Side-chain replacements in a nanobody against a halobacterial PIN domain protein

The target is a putative nucleic acid-binding protein from Halobacteria that contains a PIN domain.

Target sequence: MTDSTVDFHPLFVDTGPLYARFDSADRHHDRTVSVLSRIREGSLRYRPLYTSRYVLGELTRLLLYNIGHTAASTALSTIRNSDLFVVLSDEQRSFQAACETFARYDDQAISLVDHLSAALAETHDIDHVFSFDCDFDTLGYVRVPDAHS

Starting nanobody, numbered sequentially along the chain: QVQLQESGGGLVQAGGSLRLSCAASGRTFNFPVMGWYRQAPGKEREFVATIKLYGVTNYADSVKGRFTISRDNAKNTVYLQMNSLKPEDTAVYYCAAAKIGKLLEVGRNPEAMDYWGQGTQVTVSS

The two are predicted to dock like this:
């Protein structure tokens, strides 16, 4: 059952939702599972799901510290083998732009990883981000889930 | 209070060049999207070009290859280099900025922009 008249949007997926997906005790776990289920069944029109090597590094570190190696290894393998996700390579130009912007954005508490994610998303024409971090609103993205869902 | 101040407009012969500048002040962070729009007498304000925080650009078809947008985040300033000017380019040029990055399609719509400059007149004579 395919609706070819409704366009899909690419979506960048941040560390927060990915962590919440793999830690059932996380306060955002249920919401993340709900959003991913709606994406999988097509009621949220997002495809493909993008993430980055920087996000995977951050994700696996957090899972390793908070849960254990098996959880971190499972999450990494699940994302890397998924048909749903595209893991973006780091790009020297995007990295340099993110570092320069991080330095100039000195009145905001936005992490370098968030700047890197935003620079990669910008380069790949991705304008929607799955994140629980309001920093992506500040960086100009349409954040999923919005306050209304 | 955020303010956008344009400069660099003027009168130029067809085939000539101008460079517009727009300095942002009031808040200390760079805007996710900055751009240029123009309005000819009796017409709707129309999209010219945008540039995103990390350097990705978009142009109206009518100016591609002739106009170049750039930004200097250290100076919180956006530029429009206009080459090969035509009488049809005559308009008031407005600098604009958005705090929500609604993106190439939304950025083409002036209603998506949150802040506007006062405008600078560009007149291209035959």
């Amino acid at each position: 059952m395919t609706d070819s008249t409704v366009d899909f949007h690419p979506l960048f997926v941040d560390t927060g939702p990915l962590y919440a997906r793999f830690d059932s005790a996380d306060r955002h776990h249920d919401r993340t599972v709900s959003v991913l289920s709606r994406i999988r069944e097509g009621s949220l029109r997002y495809r493909p799901l993008y993430t980055s090597r920087y996000v995977l590094g951050e994700l696996t570190r957090l899972l390793l510290y908070n849960i254990g190696h098996t959880a971190a290894s499972t999450a990494l393998s699940t994302i890397r083998n998924s048909d749903l996700f595209v893991v973006l390579s780091d790009e020297q130009r995007s990295f340099q732009a993110a570092c320069e912007t991080f330095a100039r954005y000195d009145d905001q508490a936005i992490s370098l990883v968030d700047h890197l994610s935003a620079a990669l998303a910008e380069t790949h024409d991705i304008d929607h981000v799955f994140s629980f971090d309001c920093d992506f609103d500040t960086l100009g993205y349409v954040r999923v889930p919005d306050a209304h869902s | 209070q955020v303010q956008l101040q344009e400069s660099g407009g003027g009168l130029v012969q067809a085939g000539g060049s101008l460079r517009l500048s727009c300095a942002a002040s009031g808040r200390t962070f760079n805007f996710p999207v900055m751009g240029w729009y123009r309005q000819a007498p009796g017409k709707e304000r129309e999209f010219v070009a945008t540039i995103k925080l990390y350097g990705v650009t978009n142009y109206a078809d009518s100016v591609k290859g002739r106009f170049t947008i750039s930004r200097d985040n250290a100076k919180n300033t956006v530029y429009l280099q206009m080459n090969s000017l035509k009488p049809e380019d005559t308009a008031v040029y407005y600098c604009a900025a958005a705090k929500i990055g609604k993106l190439l399609e939304v950025g083409r719509n002036p209603e998506a922009m949150d802040y506007w400059g006062q405008g600078t007149q560009v007149t291209v004579s035959s």

All structures and changes in binding described here are computed predictions, not measurements.

Would you expect Tyr54→Trp with Gly55→Lys to help this binder engage the target? In the starting design, our first reference, Tyr54 of CDR2 lies against the target's Ala97, Ala98, Thr101, Ala118, Ala119 and Glu122 and hydrogen-bonds to His115. Both binder residues make backbone hydrogen bonds to Glu122.

Result: No, the pair is predicted to hinder engagement. The mutant cannot be placed reliably on the target. Tryptophan may be too bulky, or lysine may strain a turn that suits glycine, but their effects cannot be separated.

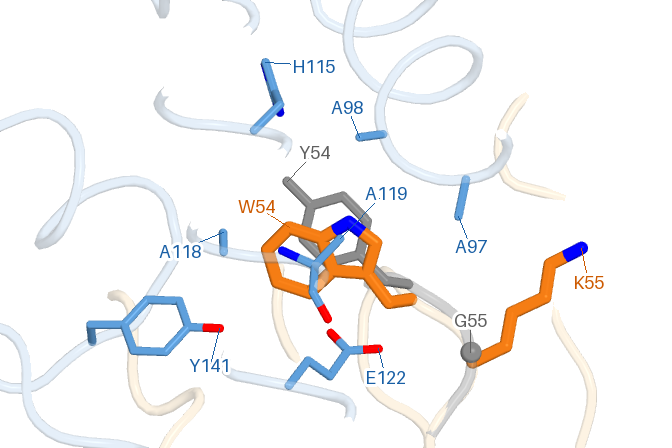
Tyr54→Trp and Gly55→Lys overlaid on the reference pose, with old side chains gray, new ones orange, and target residues including His115 and Glu122 blue. In every panel, a dashed line is a polar contact in that particular model; a bond that most other predictions lack is treated as absent in the text.

Is there any binding benefit from Leu53→His? This CDR2 leucine rests on the target's Thr101, and its backbone hydrogen-bonds to Glu122.

Result: None, it is a predicted liability. The mutant's pose is uncertain, though a polar ring plausibly fits here less well than a nonpolar leucine.

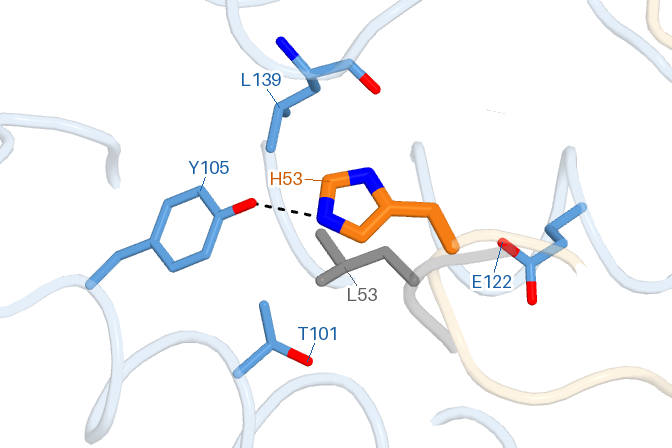
Leu53→His beside the target's Thr101, Tyr105, Glu122 and Leu139.

Does Gly101→Val damage the interface? This CDR3 glycine shares a backbone-to-backbone hydrogen bond with the target's Gly140.

Result: No, predicted binding improves greatly, and this mutant becomes the reference. Valine keeps the hydrogen bond and packs against the target's Asp127, Gly140 and Tyr141, probably filling space that glycine leaves empty. Elsewhere, the target's Asp125 gains a salt bridge from the binder's Lys52 and a backbone hydrogen bond from Leu104.

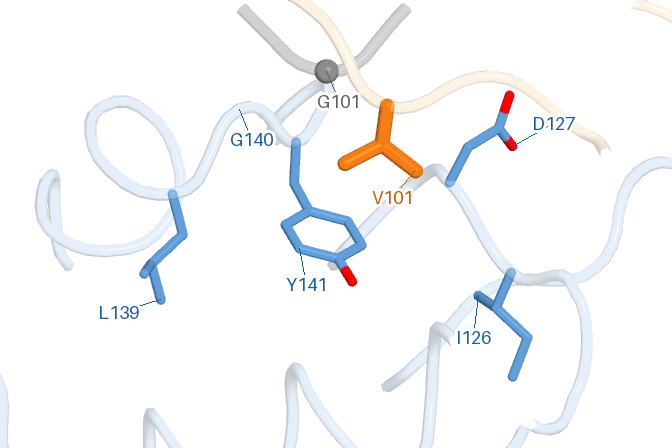
Gly101→Val with the target's Asp127, Gly140 and Tyr141.

Is binding lower or higher after Phe29→Pro with Val101→Ala? Phe29, in CDR1, contacts the target's Tyr105, Gln108, Thr138 and Leu139, while Val101 sits against Asp127, Gly140 and Tyr141.

Result: Much lower, by prediction. Proline only grazes the target's Tyr105, and alanine keeps the bond to Gly140 but loses the packing on Asp127 and Tyr141. Both replacements remove nonpolar contact, so either could contribute.

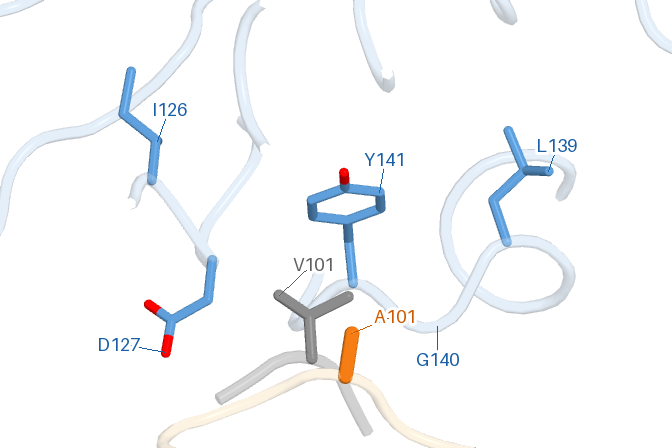
Val101→Ala with the target's Asp127, Gly140 and Tyr141.

Would you expect Tyr54→Ser to help the binder engage? The tyrosine covers the target's alanine-rich helical patch and hydrogen-bonds to His115.

Result: No, it is expected to hinder engagement severely, and no dependable pose emerges. Serine retains a hydroxyl, but is probably too short to reach the target's His115 or cover the alanines.

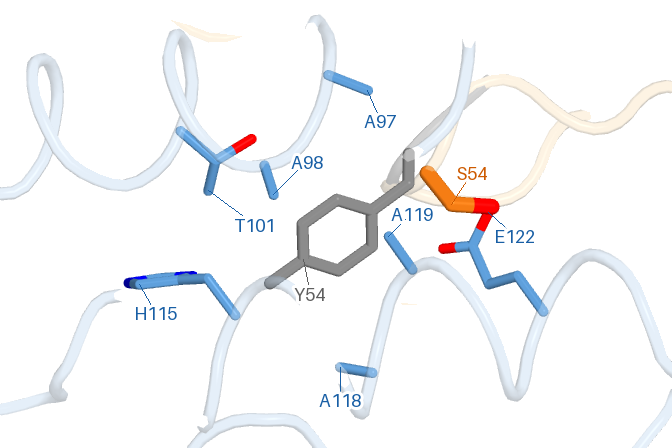
Tyr54→Ser overlaid on the reference pose near the target's Ala97, His115 and Ala118.

Does any binding benefit come from Phe29→Pro with Leu103→Ser? Phe29 lies against the patch around the target's Tyr105, and Leu103, in CDR3, against Asp125 and Asp127.

Result: No predicted benefit and no harm, so the reference stays. Both new residues make only faint contact. This points toward Val101→Ala as the cause of the earlier large loss, although serine could be offsetting a cost of proline here.

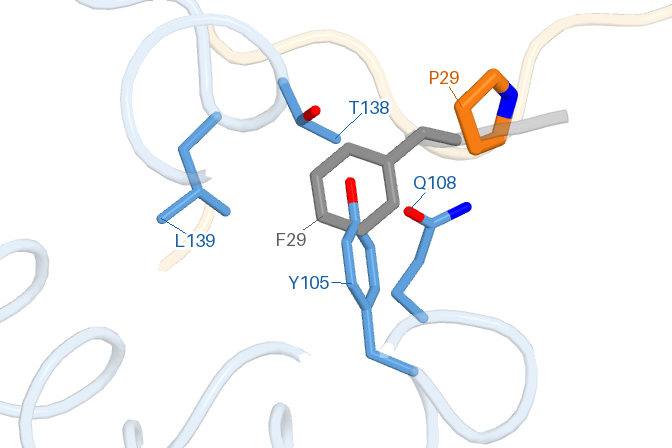
Phe29→Pro with the target's Tyr105, Gln108, Thr138 and Leu139.

Can you tell whether Leu103→Thr damages the interface? The leucine presses its hydrocarbon side chain against the target's Asp125 and Asp127.

Result: It is predicted to benefit binding, and Thr103 joins the reference. Threonine touches the same two aspartates, so the contacts alone do not explain the gain. A polar side chain may simply be a better neighbor for two carboxylates.

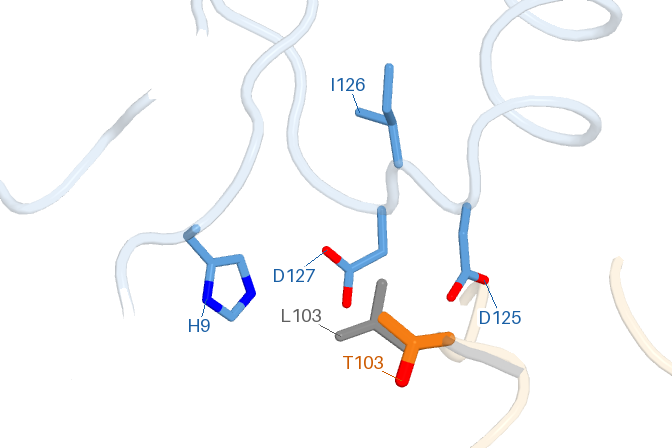
Leu103→Thr beside the target's Asp125 and Asp127.

Is binding lower or higher after Asn30→Gly with Ile100→Arg? Asn30, in CDR1, hydrogen-bonds to the target's Arg104 and Tyr105, while Ile100, in CDR3, just brushes Gly140 and Val142.

Result: Higher in the prediction, and both replacements enter the reference. Gly30 makes a backbone hydrogen bond to the target's Tyr105, and Arg100 bonds to the backbone of Tyr141. The binder's Leu53 and Asn73 gain packing, while Gly55 and Val56 lose their backbone bonds to the target's Glu122. Arginine's reach or glycine's flexibility could be responsible, but neither is tested alone.

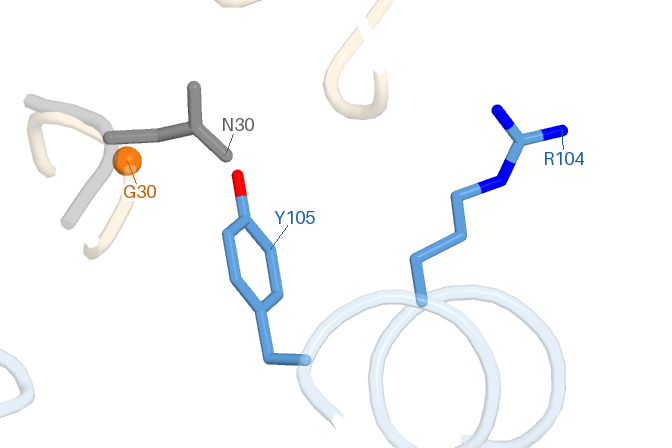
Asn30→Gly beside the target's Arg104 and Tyr105.

Should Thr28→Leu help the binder engage the target? In the reference, this CDR1 threonine makes only glancing contact with the target's Tyr105 and Asp107.

Result: No, modelled engagement seems unaffected, and Thr28 stays. Leucine skims the same residues, so its extra nonpolar surface apparently finds little to cover.

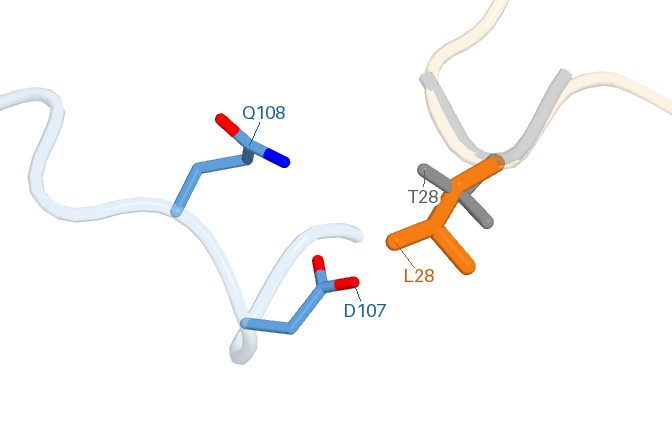
Thr28→Leu near the target's Asp107 and Gln108.

Any binding benefit from Lys102→Asn? This CDR3 lysine scarcely reaches the target's Asp125.

Result: Neither benefit nor harm is predicted, and the reference is unchanged. Asparagine lies at the fringe of the target's Asp125 and Asp127. The lysine's charge seems to contribute little despite the acidic surface nearby.

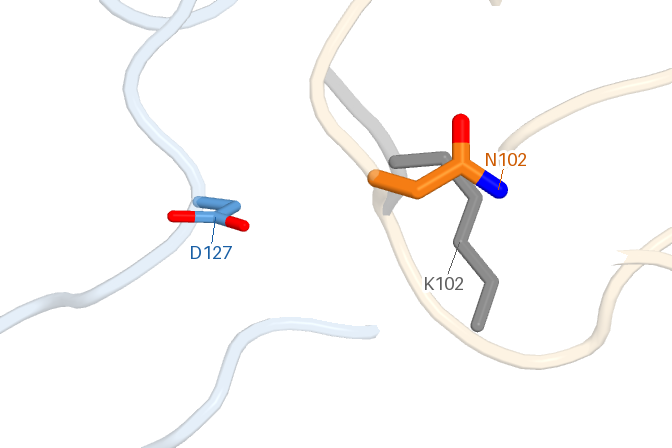
Lys102→Asn near the target's Asp127.

Does the charge reversal Lys99→Glu damage the interface? Lys99, also in CDR3, has only marginal contact with the target's Gly140.

Result: No, binding is expected to hold, and the reference keeps Lys99. Glutamate is similarly peripheral, which probably explains why either charge is tolerated.

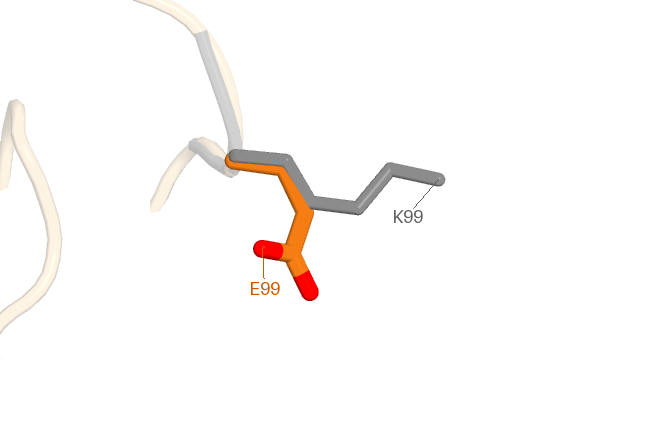
Lys99→Glu, with no target residue close enough to be drawn.

Is binding lower or higher after Thr28→Lys with Leu104→His? Thr28 brushes the target's Tyr105 and Asp107. The binder's Leu104 rests on the target's Asp125 and gives it a backbone hydrogen bond.

Result: Neither, predicted binding is essentially the same, and the pair is not kept. Lys28 forms a salt bridge with the target's Asp107, and His104 preserves both interactions with Asp125. A salt bridge at the rim may do little more than repay the cost of taking its charges out of water.

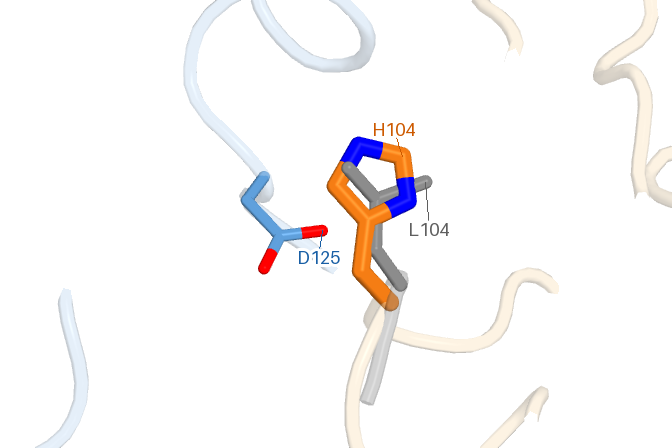
Leu104→His beside the target's Asp125.

Would you expect Tyr54→Thr with Val101→Ile to help engagement? Tyr54 occupies the helical patch around the target's His115, and Val101 contacts Asp127, Gly140 and Tyr141.

Result: No, the pair is predicted to hinder it badly. No trustworthy pose is available for reading contacts. Losing the tyrosine ring is a likely cause, given the serine mutant at that position, and isoleucine's own effect remains unknown.

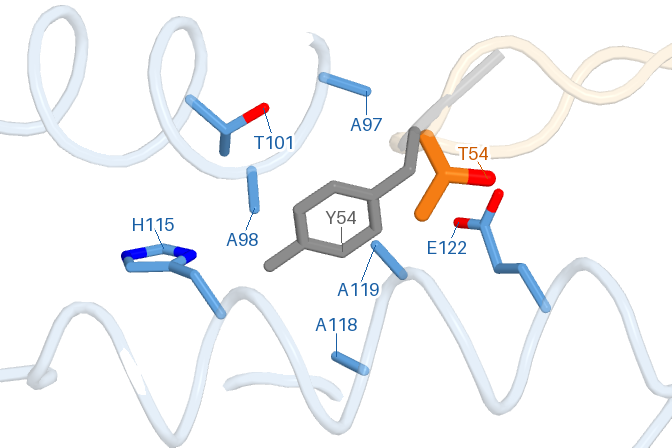
Tyr54→Thr overlaid on the reference pose near the target's Thr101, His115 and Glu122.

Is there a binding benefit from Lys102→His? The lysine has only a slight contact with the target's Asp125.

Result: No benefit and no harm in the prediction, so Lys102 remains. Like asparagine, histidine hardly meets the target's Asp125 and Asp127, suggesting that this side chain has little part in the interface.

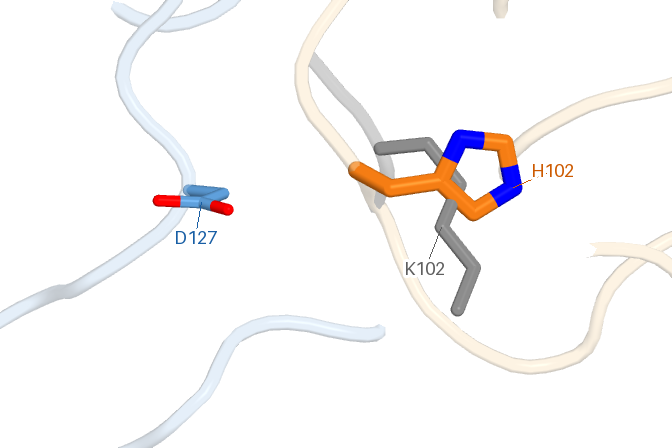
Lys102→His near the target's Asp127.

Does Tyr54→His damage the interface? The tyrosine spans the target's helical alanines, Thr101 and Glu122, and hydrogen-bonds to His115.

Result: Yes, predicted binding suffers greatly, and the pose is uncertain. Histidine is aromatic and can hydrogen-bond, but it is shorter and more polar. The site seems to need tyrosine's particular combination of size, nonpolar surface and reach.

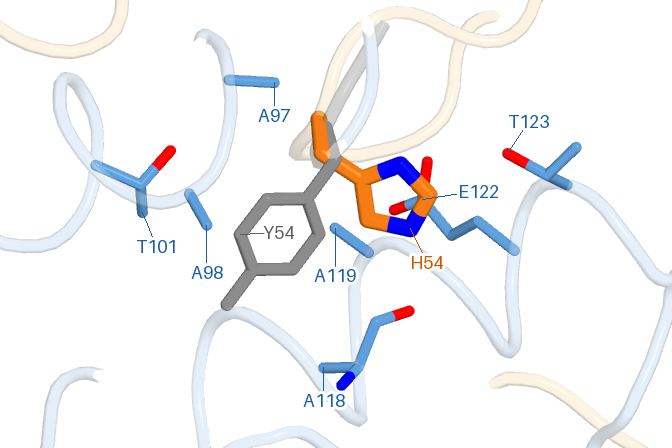
Tyr54→His overlaid on the reference pose near the target's Ala97, Ala118 and Glu122.

Is binding lower or higher after Thr103→Arg? The threonine lies against the target's Asp125 and Asp127.

Result: Neither, computed binding is about the same, and Thr103 stays. Arginine retains those contacts, reaches the target's Pro10 and forms a salt bridge with Asp125. The cost of immobilizing and desolvating a long charged side chain may cancel these gains.

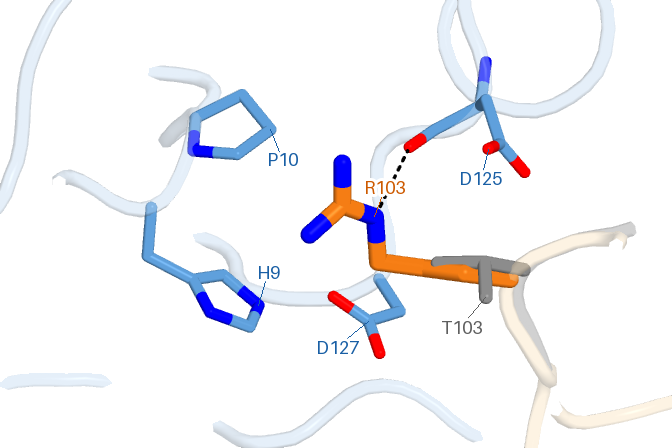
Thr103→Arg with the target's His9, Pro10, Asp125 and Asp127.

Would you expect Val56→Ile to help the binder engage? This CDR2 valine leans on the target's Glu122.

Result: No, predicted engagement seems unaffected, and Val56 is retained. Isoleucine also touches the target's Arg93 and Thr123, but these contacts may be too peripheral to matter.

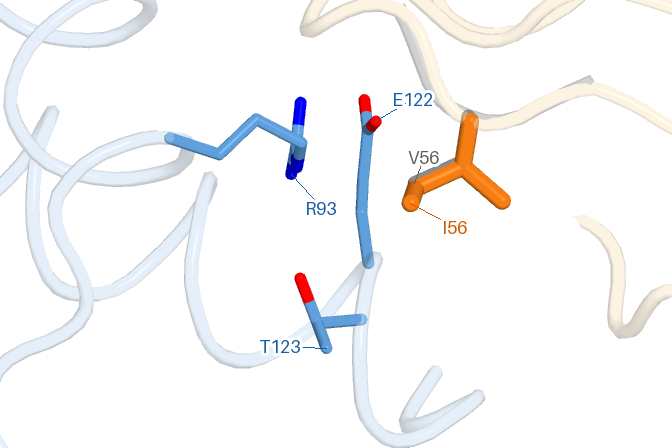
Val56→Ile with the target's Arg93, Glu122 and Thr123.

The best design overall carries Asn30→Gly, Ile100→Arg, Gly101→Val and Leu103→Thr. It is predicted to bind far better than the start, and its interface is modelled with confidence.

Final sequence: QVQLQESGGGLVQAGGSLRLSCAASGRTFGFPVMGWYRQAPGKEREFVATIKLYGVTNYADSVKGRFTISRDNAKNTVYLQMNSLKPEDTAVYYCAAAKRVKTLEVGRNPEAMDYWGQGTQVTVSS

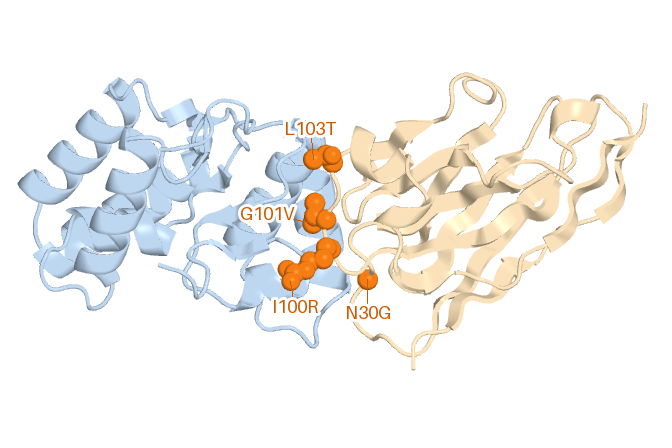
The final complex, with the target pale blue, the binder pale orange and side chains that differ from the start as orange spheres.

Against this target, the predictions favor a tyrosine at binder position 54, covering the alanine-rich helices and hydrogen-bonding to the target's His115. Every mutant that replaces it fares worse. Beside it, leucine is preferred to histidine at 53, the CDR2 backbone bonds to the target's Glu122, and Lys52 pairs with the target's Asp125.

In CDR3, the predictions favor valine at 101, where a branched nonpolar side chain adds packing around a backbone bond to the target's Gly140. At 103, facing two aspartates, polar threonine is preferred to leucine, and arginine does about as well as threonine. Arg100 and CDR1's Gly30 are favored as a pair. The binder's Phe29 makes broad contact around the target's Tyr105, though it is not shown to be essential.

The changes to avoid, by these predictions, are replacing Tyr54, putting histidine at 53 and shrinking Val101. The replacements tried at binder positions 28, 56, 99, 102 and 104 make little predicted difference, even when they add a contact or a salt bridge.